Client: What are the target and the starting binder?

Consultant: The target is a bacterial nucleoside deaminase: MPDQIEELMARAYALARSAVAHGNHPFGALLVKDGEILVEAENEVVTTRDVTRHAETALVAKATMELDGKTLAASTLVTSTEPCIMCCGAIHWAGIGRIVFGVRAQQMVRTFDGEYRGIPCRDVFARINPEVEINGPVLENEGLQTHAEFWPEFLGR

The starting design is a 67-residue minibinder: KPLTPDQQQLVDLRDRFRAKRKSGKVSGRTAALLRRLERKISEELATGAPDVNPAPYQEVYNMLFNF

Computed backbone of the complex, before any changes:
Amino acid sequence: MPDQIEELMARAYALARSAVAHGNHPFGALLVKDGEILVEAENEVVTTRDVTRHAETALVAKATMELDGKTLAASTLVTSTEPCIMCCGAIHWAGIGRIVFGVRAQQMVRTFDGEYRGIPCRDVFARINPEVEINGPVLENEGLQTHAEFWPEFLGR
Amino acid sequence: KPLTPDQQQLVDLRDRFRAKRKSGKVSGRTAALLRRLERKISEELATGAPDVNPAPYQEVYNMLFNF
Repeated sequence: MPDQIEELMARAYALARSAVAHGNHPFGALLVKDGEILVEAENEVVTTRDVTRHAETALVAKATMELDGKTLAASTLVTSTEPCIMCCGAIHWAGIGRIVFGVRAQQMVRTFDGEYRGIPCRDVFARINPEVEINGPVLENEGLQTHAEFWPEFLGR
Repeated sequence: KPLTPDQQQLVDLRDRFRAKRKSGKVSGRTAALLRRLERKISEELATGAPDVNPAPYQEVYNMLFNF
């Protein structure tokens, strides 16, 4: 199972592309325990008109309704793009034990000529719960392709 | 004719993008991006459509400034 994390990240990227096909932004996430996918989610911001409906927050909402705290603590959240501070808070509230992200937020923002001004998720969790294990980037060039295709087209370039 | 709440939210977002662009605290590339966003919002408002969707623009603002 040495490549399982890459297969799971490829699944998160497929969810990100599915979000775009549904009229939303290119972000996807899944929750895994013992190699088993428990929950999947994608960005729903545009279709719900809810700026808080990121893939990670949608995932946490589903997971906390369906799973207990010990399962959540033993689970890994695999997300296509580094979680923002809002999503870090949701993940923390849920007690999810591990995060793996595909694309760094700094790299995503560069695909549309933005400047990254956010707090890296490692710095957020170093402050609020340093026991959470964070890994990434994973398959970053593959993940960046979707952002590089989507954001310039959305912005009219 | 008065703006709908969604149209007003687009006006407010355009003003916020403009304020960031004029702040002197963004690069030339980011300033050019902000001008494109302002223009895109202005074009949507000029259609007069009452059913505009501010959410994608609010998300871009958040990714640039509130991430």

Client: Where do they meet?

Consultant: The binder's second and third helices cover a hydrophobic patch formed by target Phe112, Trp151, Phe154 and Leu155. Around it, the binder reaches target His25, Val45, Val46, Arg49 and the loop from Asp113 to Gly118. All structures and outcomes here are computed, not measured in an assay. Each trial is compared with the baseline, the best design so far.

Client: Does Ser27Ala + Asn53Arg + Glu59Asp give the target a stronger partner?

Consultant: No, a far weaker one is predicted. Binder loop residues 27 and 53 lose their hydrogen bonds to target Glu115 and Val46, respectively. Asp59 keeps target His25 but lets go of Asn43 and Val45. Several anchors fail together, so none can be singled out.

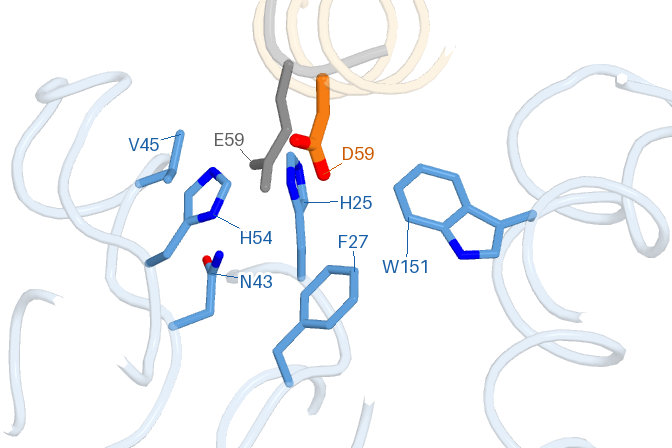
Glu59Asp near target His25, Asn43 and Val45, with the old side chain gray, the new one orange and target residues blue. Here and below, any dashes link polar atoms that lie close in one sampled model; some don't hold up in repeat predictions, and the text doesn't count them.

Client: Does Arg36Gln + Glu59Thr bind more tightly?

Consultant: No, about as tightly in the prediction. In the second helix, Gln36 gives up a salt bridge to target Asp113 but replaces a like-charge encounter with Arg157 by a hydrogen bond. Thr59 merely rests against target His25. Gains and losses may cancel.

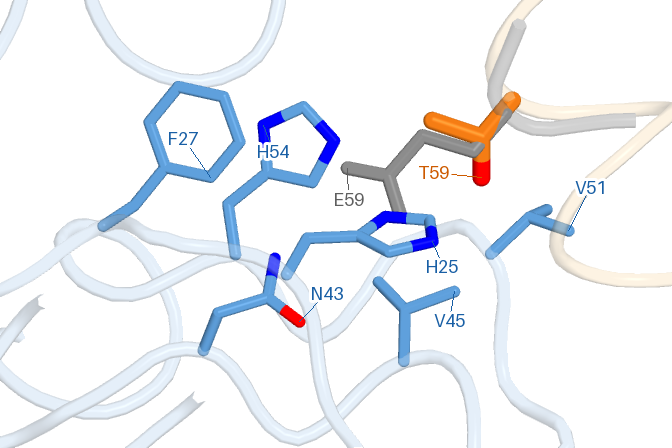
Glu59Thr beside target His25, Asn43 and Val45.

Client: Is Pro56Glu + Glu59Leu an improvement?

Consultant: No, a predicted step backward. In the third helix, Glu56 leaves target Val46 and puts a charge beside Phe150 and Phe154. Leu59 reaches target Phe27 and Trp151 but cannot hydrogen-bond to His25. Both may be poor chemical matches.

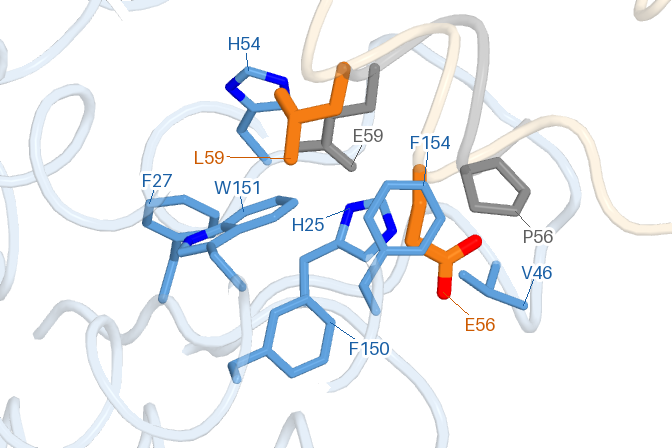
Pro56Glu + Glu59Leu among target His25, Val46, Trp151 and Phe154.

Client: Does Pro50Asp + Val60Leu make a stronger partner?

Consultant: No, an equivalent one is expected. Binder loop position 50 has no lasting contact either way. Leu60 settles against target Phe112, Trp151 and Phe154, where valine barely reached, yet the extra contact brings no clear gain.

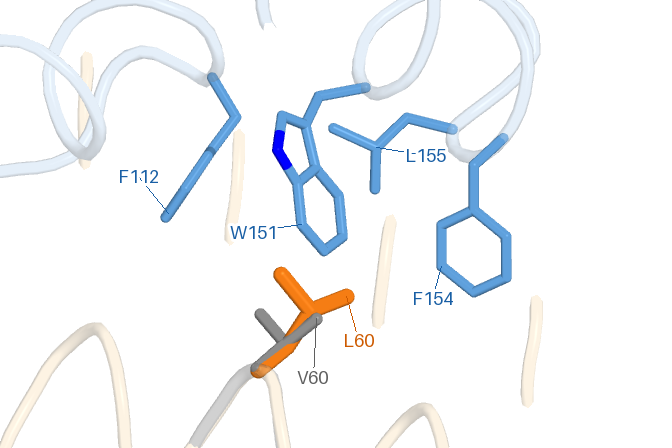
Val60Leu facing target Phe112, Trp151 and Phe154.

Client: Does Val52Ala + Asn53Tyr tighten binding?

Consultant: No, modelled binding is looser. Binder position 52 loses its backbone hydrogen bond to target Arg49. Tyr53 leans on target Val46 without asparagine's bond to that backbone. This loop seems to need its polar attachments.

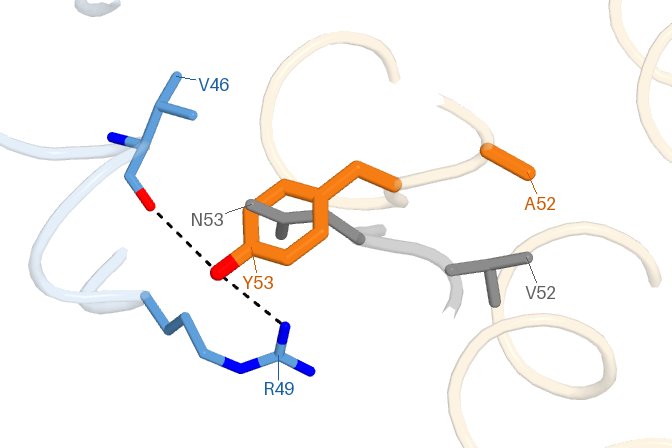
Val52Ala + Asn53Tyr beside target Val46 and Arg49.

Client: Does Asp51Glu + Phe67Leu improve on the baseline?

Consultant: No, it is computed to be on par. Binder position 51 hardly engages the target. At the binder's tip, Leu67 keeps target Tyr116, leaves Pro83, Cys84 and Ala105, and moves its backbone bond from Ile85 to Ile119. The tip appears adaptable.

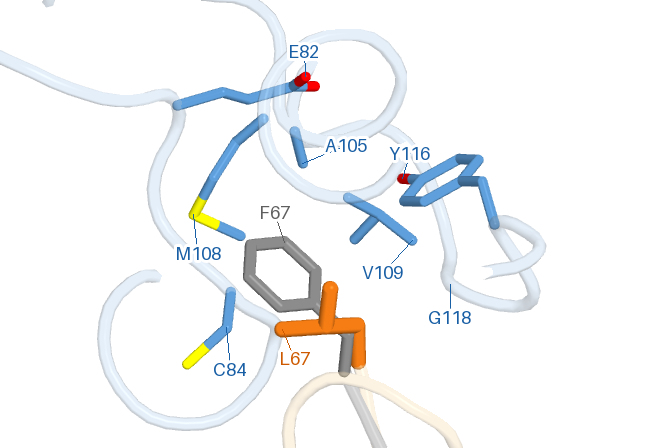
Phe67Leu near target Cys84, Ala105 and Tyr116.

Client: Would Thr30Asn + Leu33Trp + Leu64Phe be a stronger partner?

Consultant: Yes, a stronger one is predicted. Trp33 lays a broader surface on leucine's partners, target Phe112 and Leu155, while Phe64 adds Val109 to its Phe112 contact. Asn30 bonds to the backbone of target Glu115 in place of Asp113. The rings plausibly cover the patch better, though the credit cannot be divided. This becomes the baseline.

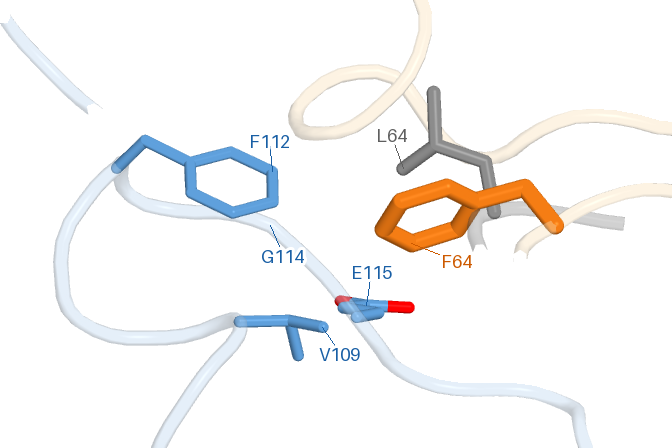
Leu64Phe against target Val109 and Phe112.

Client: Is binding tighter with Lys40Leu + Glu59Leu?

Consultant: No, it is predicted to be far weaker. In this baseline, Lys40 hydrogen-bonds to the backbone of target Phe154, and Glu59 to His54. Leucine side chains can do neither, but no reliable arrangement emerges, so the new contacts are unknown.

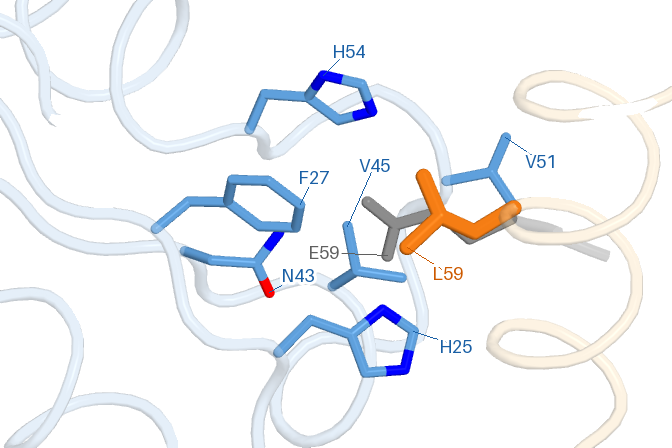
Glu59Leu with target His25, Val45 and His54.

Client: Is Glu59Met + Phe67Glu a step forward?

Consultant: No, a large step backward in the prediction. Met59 keeps glutamate's neighbours and adds target Phe27, but loses the His54 hydrogen bond. Glu67 gains a salt bridge to target Arg117 while leaving Gly118. The lost bond or the charged tip could be responsible.

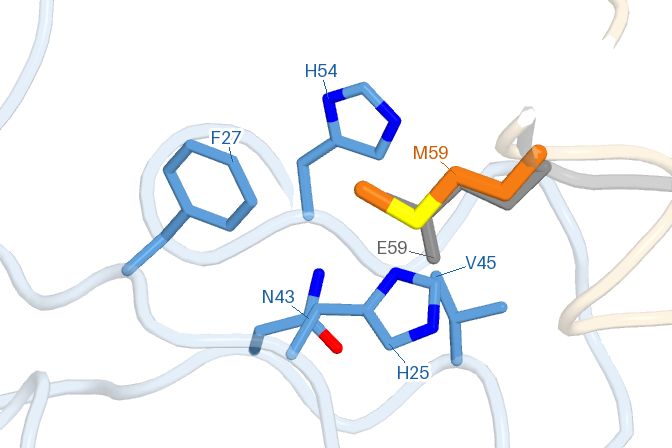
Glu59Met among target His25, Phe27, Val45 and His54.

Client: Does the target get a stronger partner from Asn53Ser + Glu59Ser?

Consultant: No, a weaker one is expected. Ser53 loses the bond to target Val46 and only grazes Arg49. Ser59 retains target Val45 but neither histidine. Serine is polar, but probably too short at these positions.

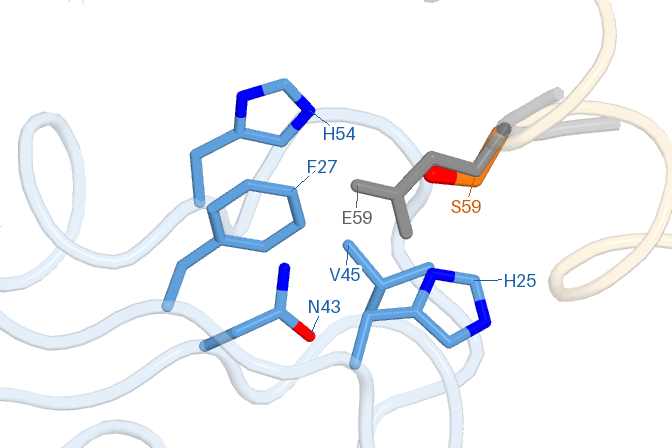
Glu59Ser near target His25, Val45 and His54.

Client: Does Leu37Tyr + Met63Val bind more tightly?

Consultant: No, less tightly as modelled. Tyr37 adds target Phe154 to its Leu155 contact, but binder Lys40 stops lying against Phe154, suggesting crowding. Val63 loses methionine's contacts with target Met108 and Trp151. Either substitution could be the cause.

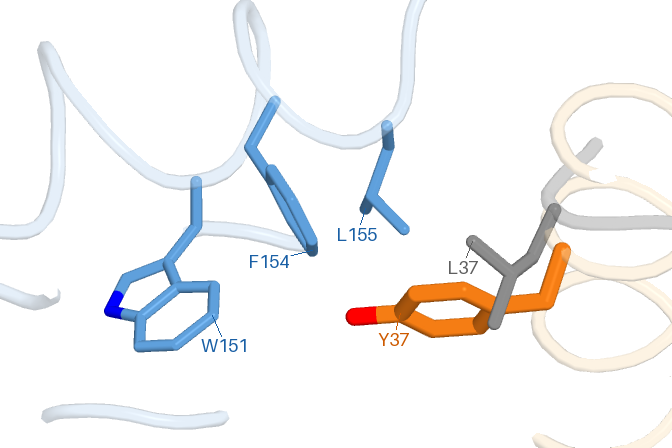
Leu37Tyr beside target Phe154 and Leu155.

Client: Is Arg36Asn + Phe67Glu an improvement?

Consultant: No, a predicted setback. Asn36 keeps the bond to target Gly156's backbone but no longer reaches Arg157. Glu67 again pairs with target Arg117, while binder residues 27, 29 and 30 lose contacts with Glu115. The salt bridge apparently cannot compensate.

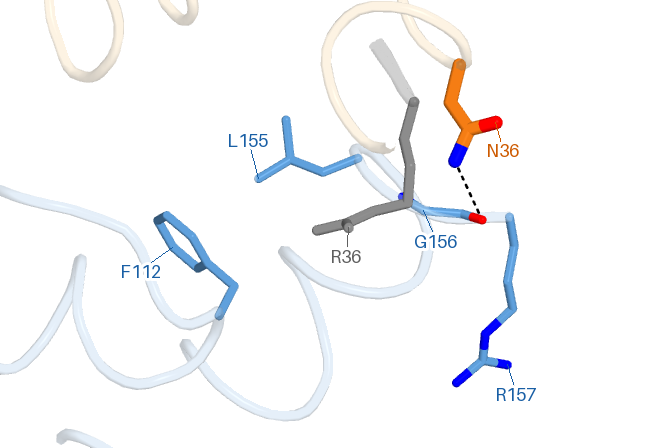
Arg36Asn beside target Gly156 and Arg157.

Client: Does Lys40Met + Asn66Phe yield a stronger partner?

Consultant: No, the computed partner is weaker. Met40 touches target Phe154 and Leu155 but lacks lysine's amino group to bond with the Phe154 backbone. Phe66 meets target Arg117, where asparagine had no stable contact. The lost bond may matter more than the added surface.

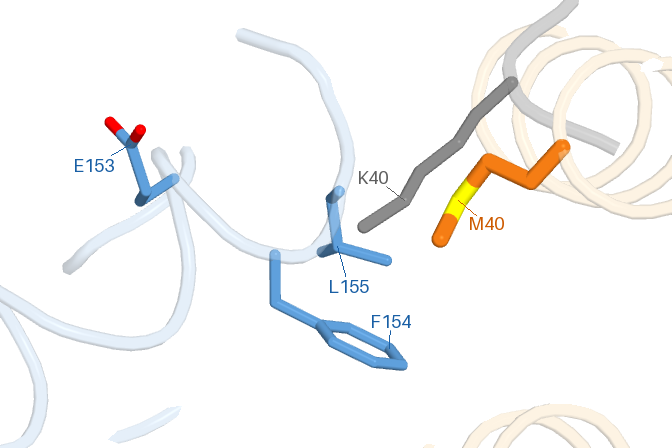
Lys40Met near target Phe154 and Leu155.

Client: Does Arg29Lys + Glu59Asp bind more tightly?

Consultant: Yes, more tightly by prediction. Lys29 preserves the salt bridge to target Asp113. Asp59 hydrogen-bonds to target His25 as well as His54, so the shorter acid may fit the histidines better. Asp59 also appeared in the first trial, suggesting that loss arose from its companions or the earlier background. Both substitutions join the baseline.

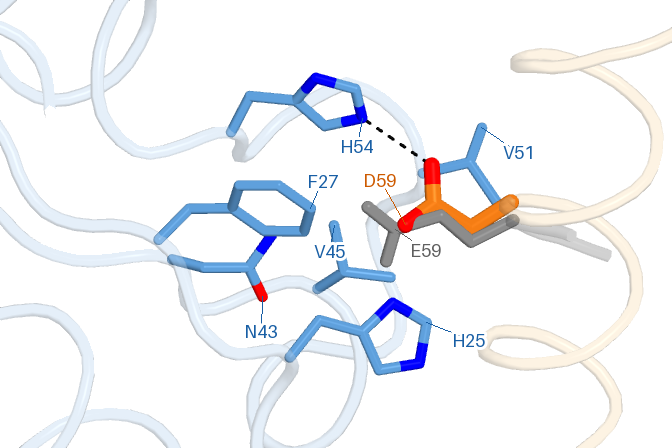
Glu59Asp with target His25, Val45 and His54.

Client: Is Trp33Tyr + Leu37Ile + Phe64Leu an advance?

Consultant: No, a modelled step backward. Tyr33 loses target Leu155, though Ile37 still touches it. Leu64 keeps target Val109 and Phe112 but loses Met108 and Tyr116. This fits a preference for large rings, although binder Lys29 also loses its salt bridge.

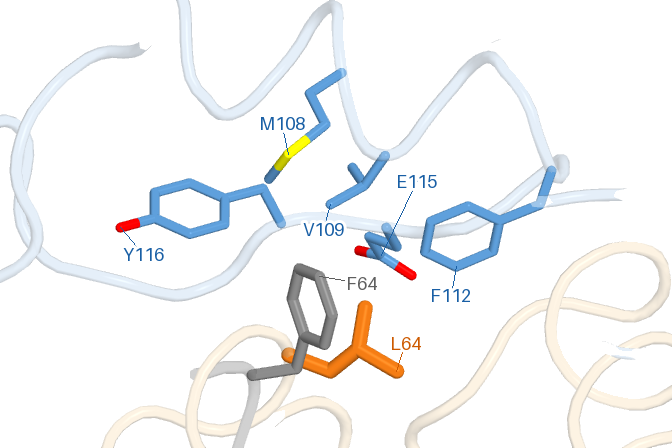
Phe64Leu near target Met108, Val109, Phe112 and Tyr116.

Client: Does Met63Ala + Phe67Gln give the target a stronger partner?

Consultant: Yes, a stronger one is predicted, and it becomes the baseline. Ala63 gives up contacts with target Phe27 and His54. Gln67 nestles against target Cys84, Ile85 and Gly118, hydrogen-bonding to Tyr116 and the Ile85 backbone. Binder Phe64 also gains a backbone bond to target Arg117. The neutral amide may suit this pocket, and alanine may make room, but neither is tested alone.

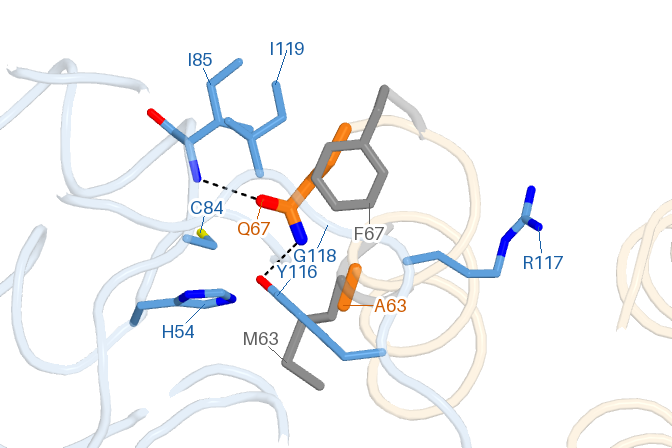
Met63Ala + Phe67Gln near target His54, Cys84, Ile85 and Tyr116.

Client: Which design is best overall?

Consultant: That last one, with a confidently modelled interface and far better predicted binding than the start: KPLTPDQQQLVDLRDRFRAKRKSGKVSGKNAAWLRRLERKISEELATGAPDVNPAPYQDVYNAFFNQ

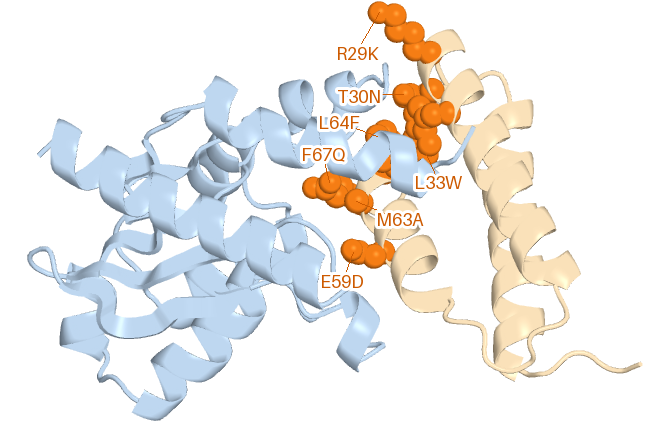
The final complex, with the target pale blue, the binder pale orange and side chains that differ from the start as orange spheres.

Client: What does this target want from a binder?

Consultant: The predictions favor large aromatics, binder Trp33 and Phe64, around target Phe112, with Leu37 against Leu155. They favor polar anchors around that core: binder Ser27 and Asn30 at target Glu115, Lys29 at Asp113, Lys40 at the Phe154 backbone, Asn53 at the Val46 backbone, and Asp59 at the histidines. At the tip, they favor neutral Gln67 together with a small Ala63.

Since substitutions came in groups, each preference is an inference. The predictions argue against leucine or methionine at binder positions 40 and 59, replacing Asn53, glutamate at 67, and shrinking the aromatic core.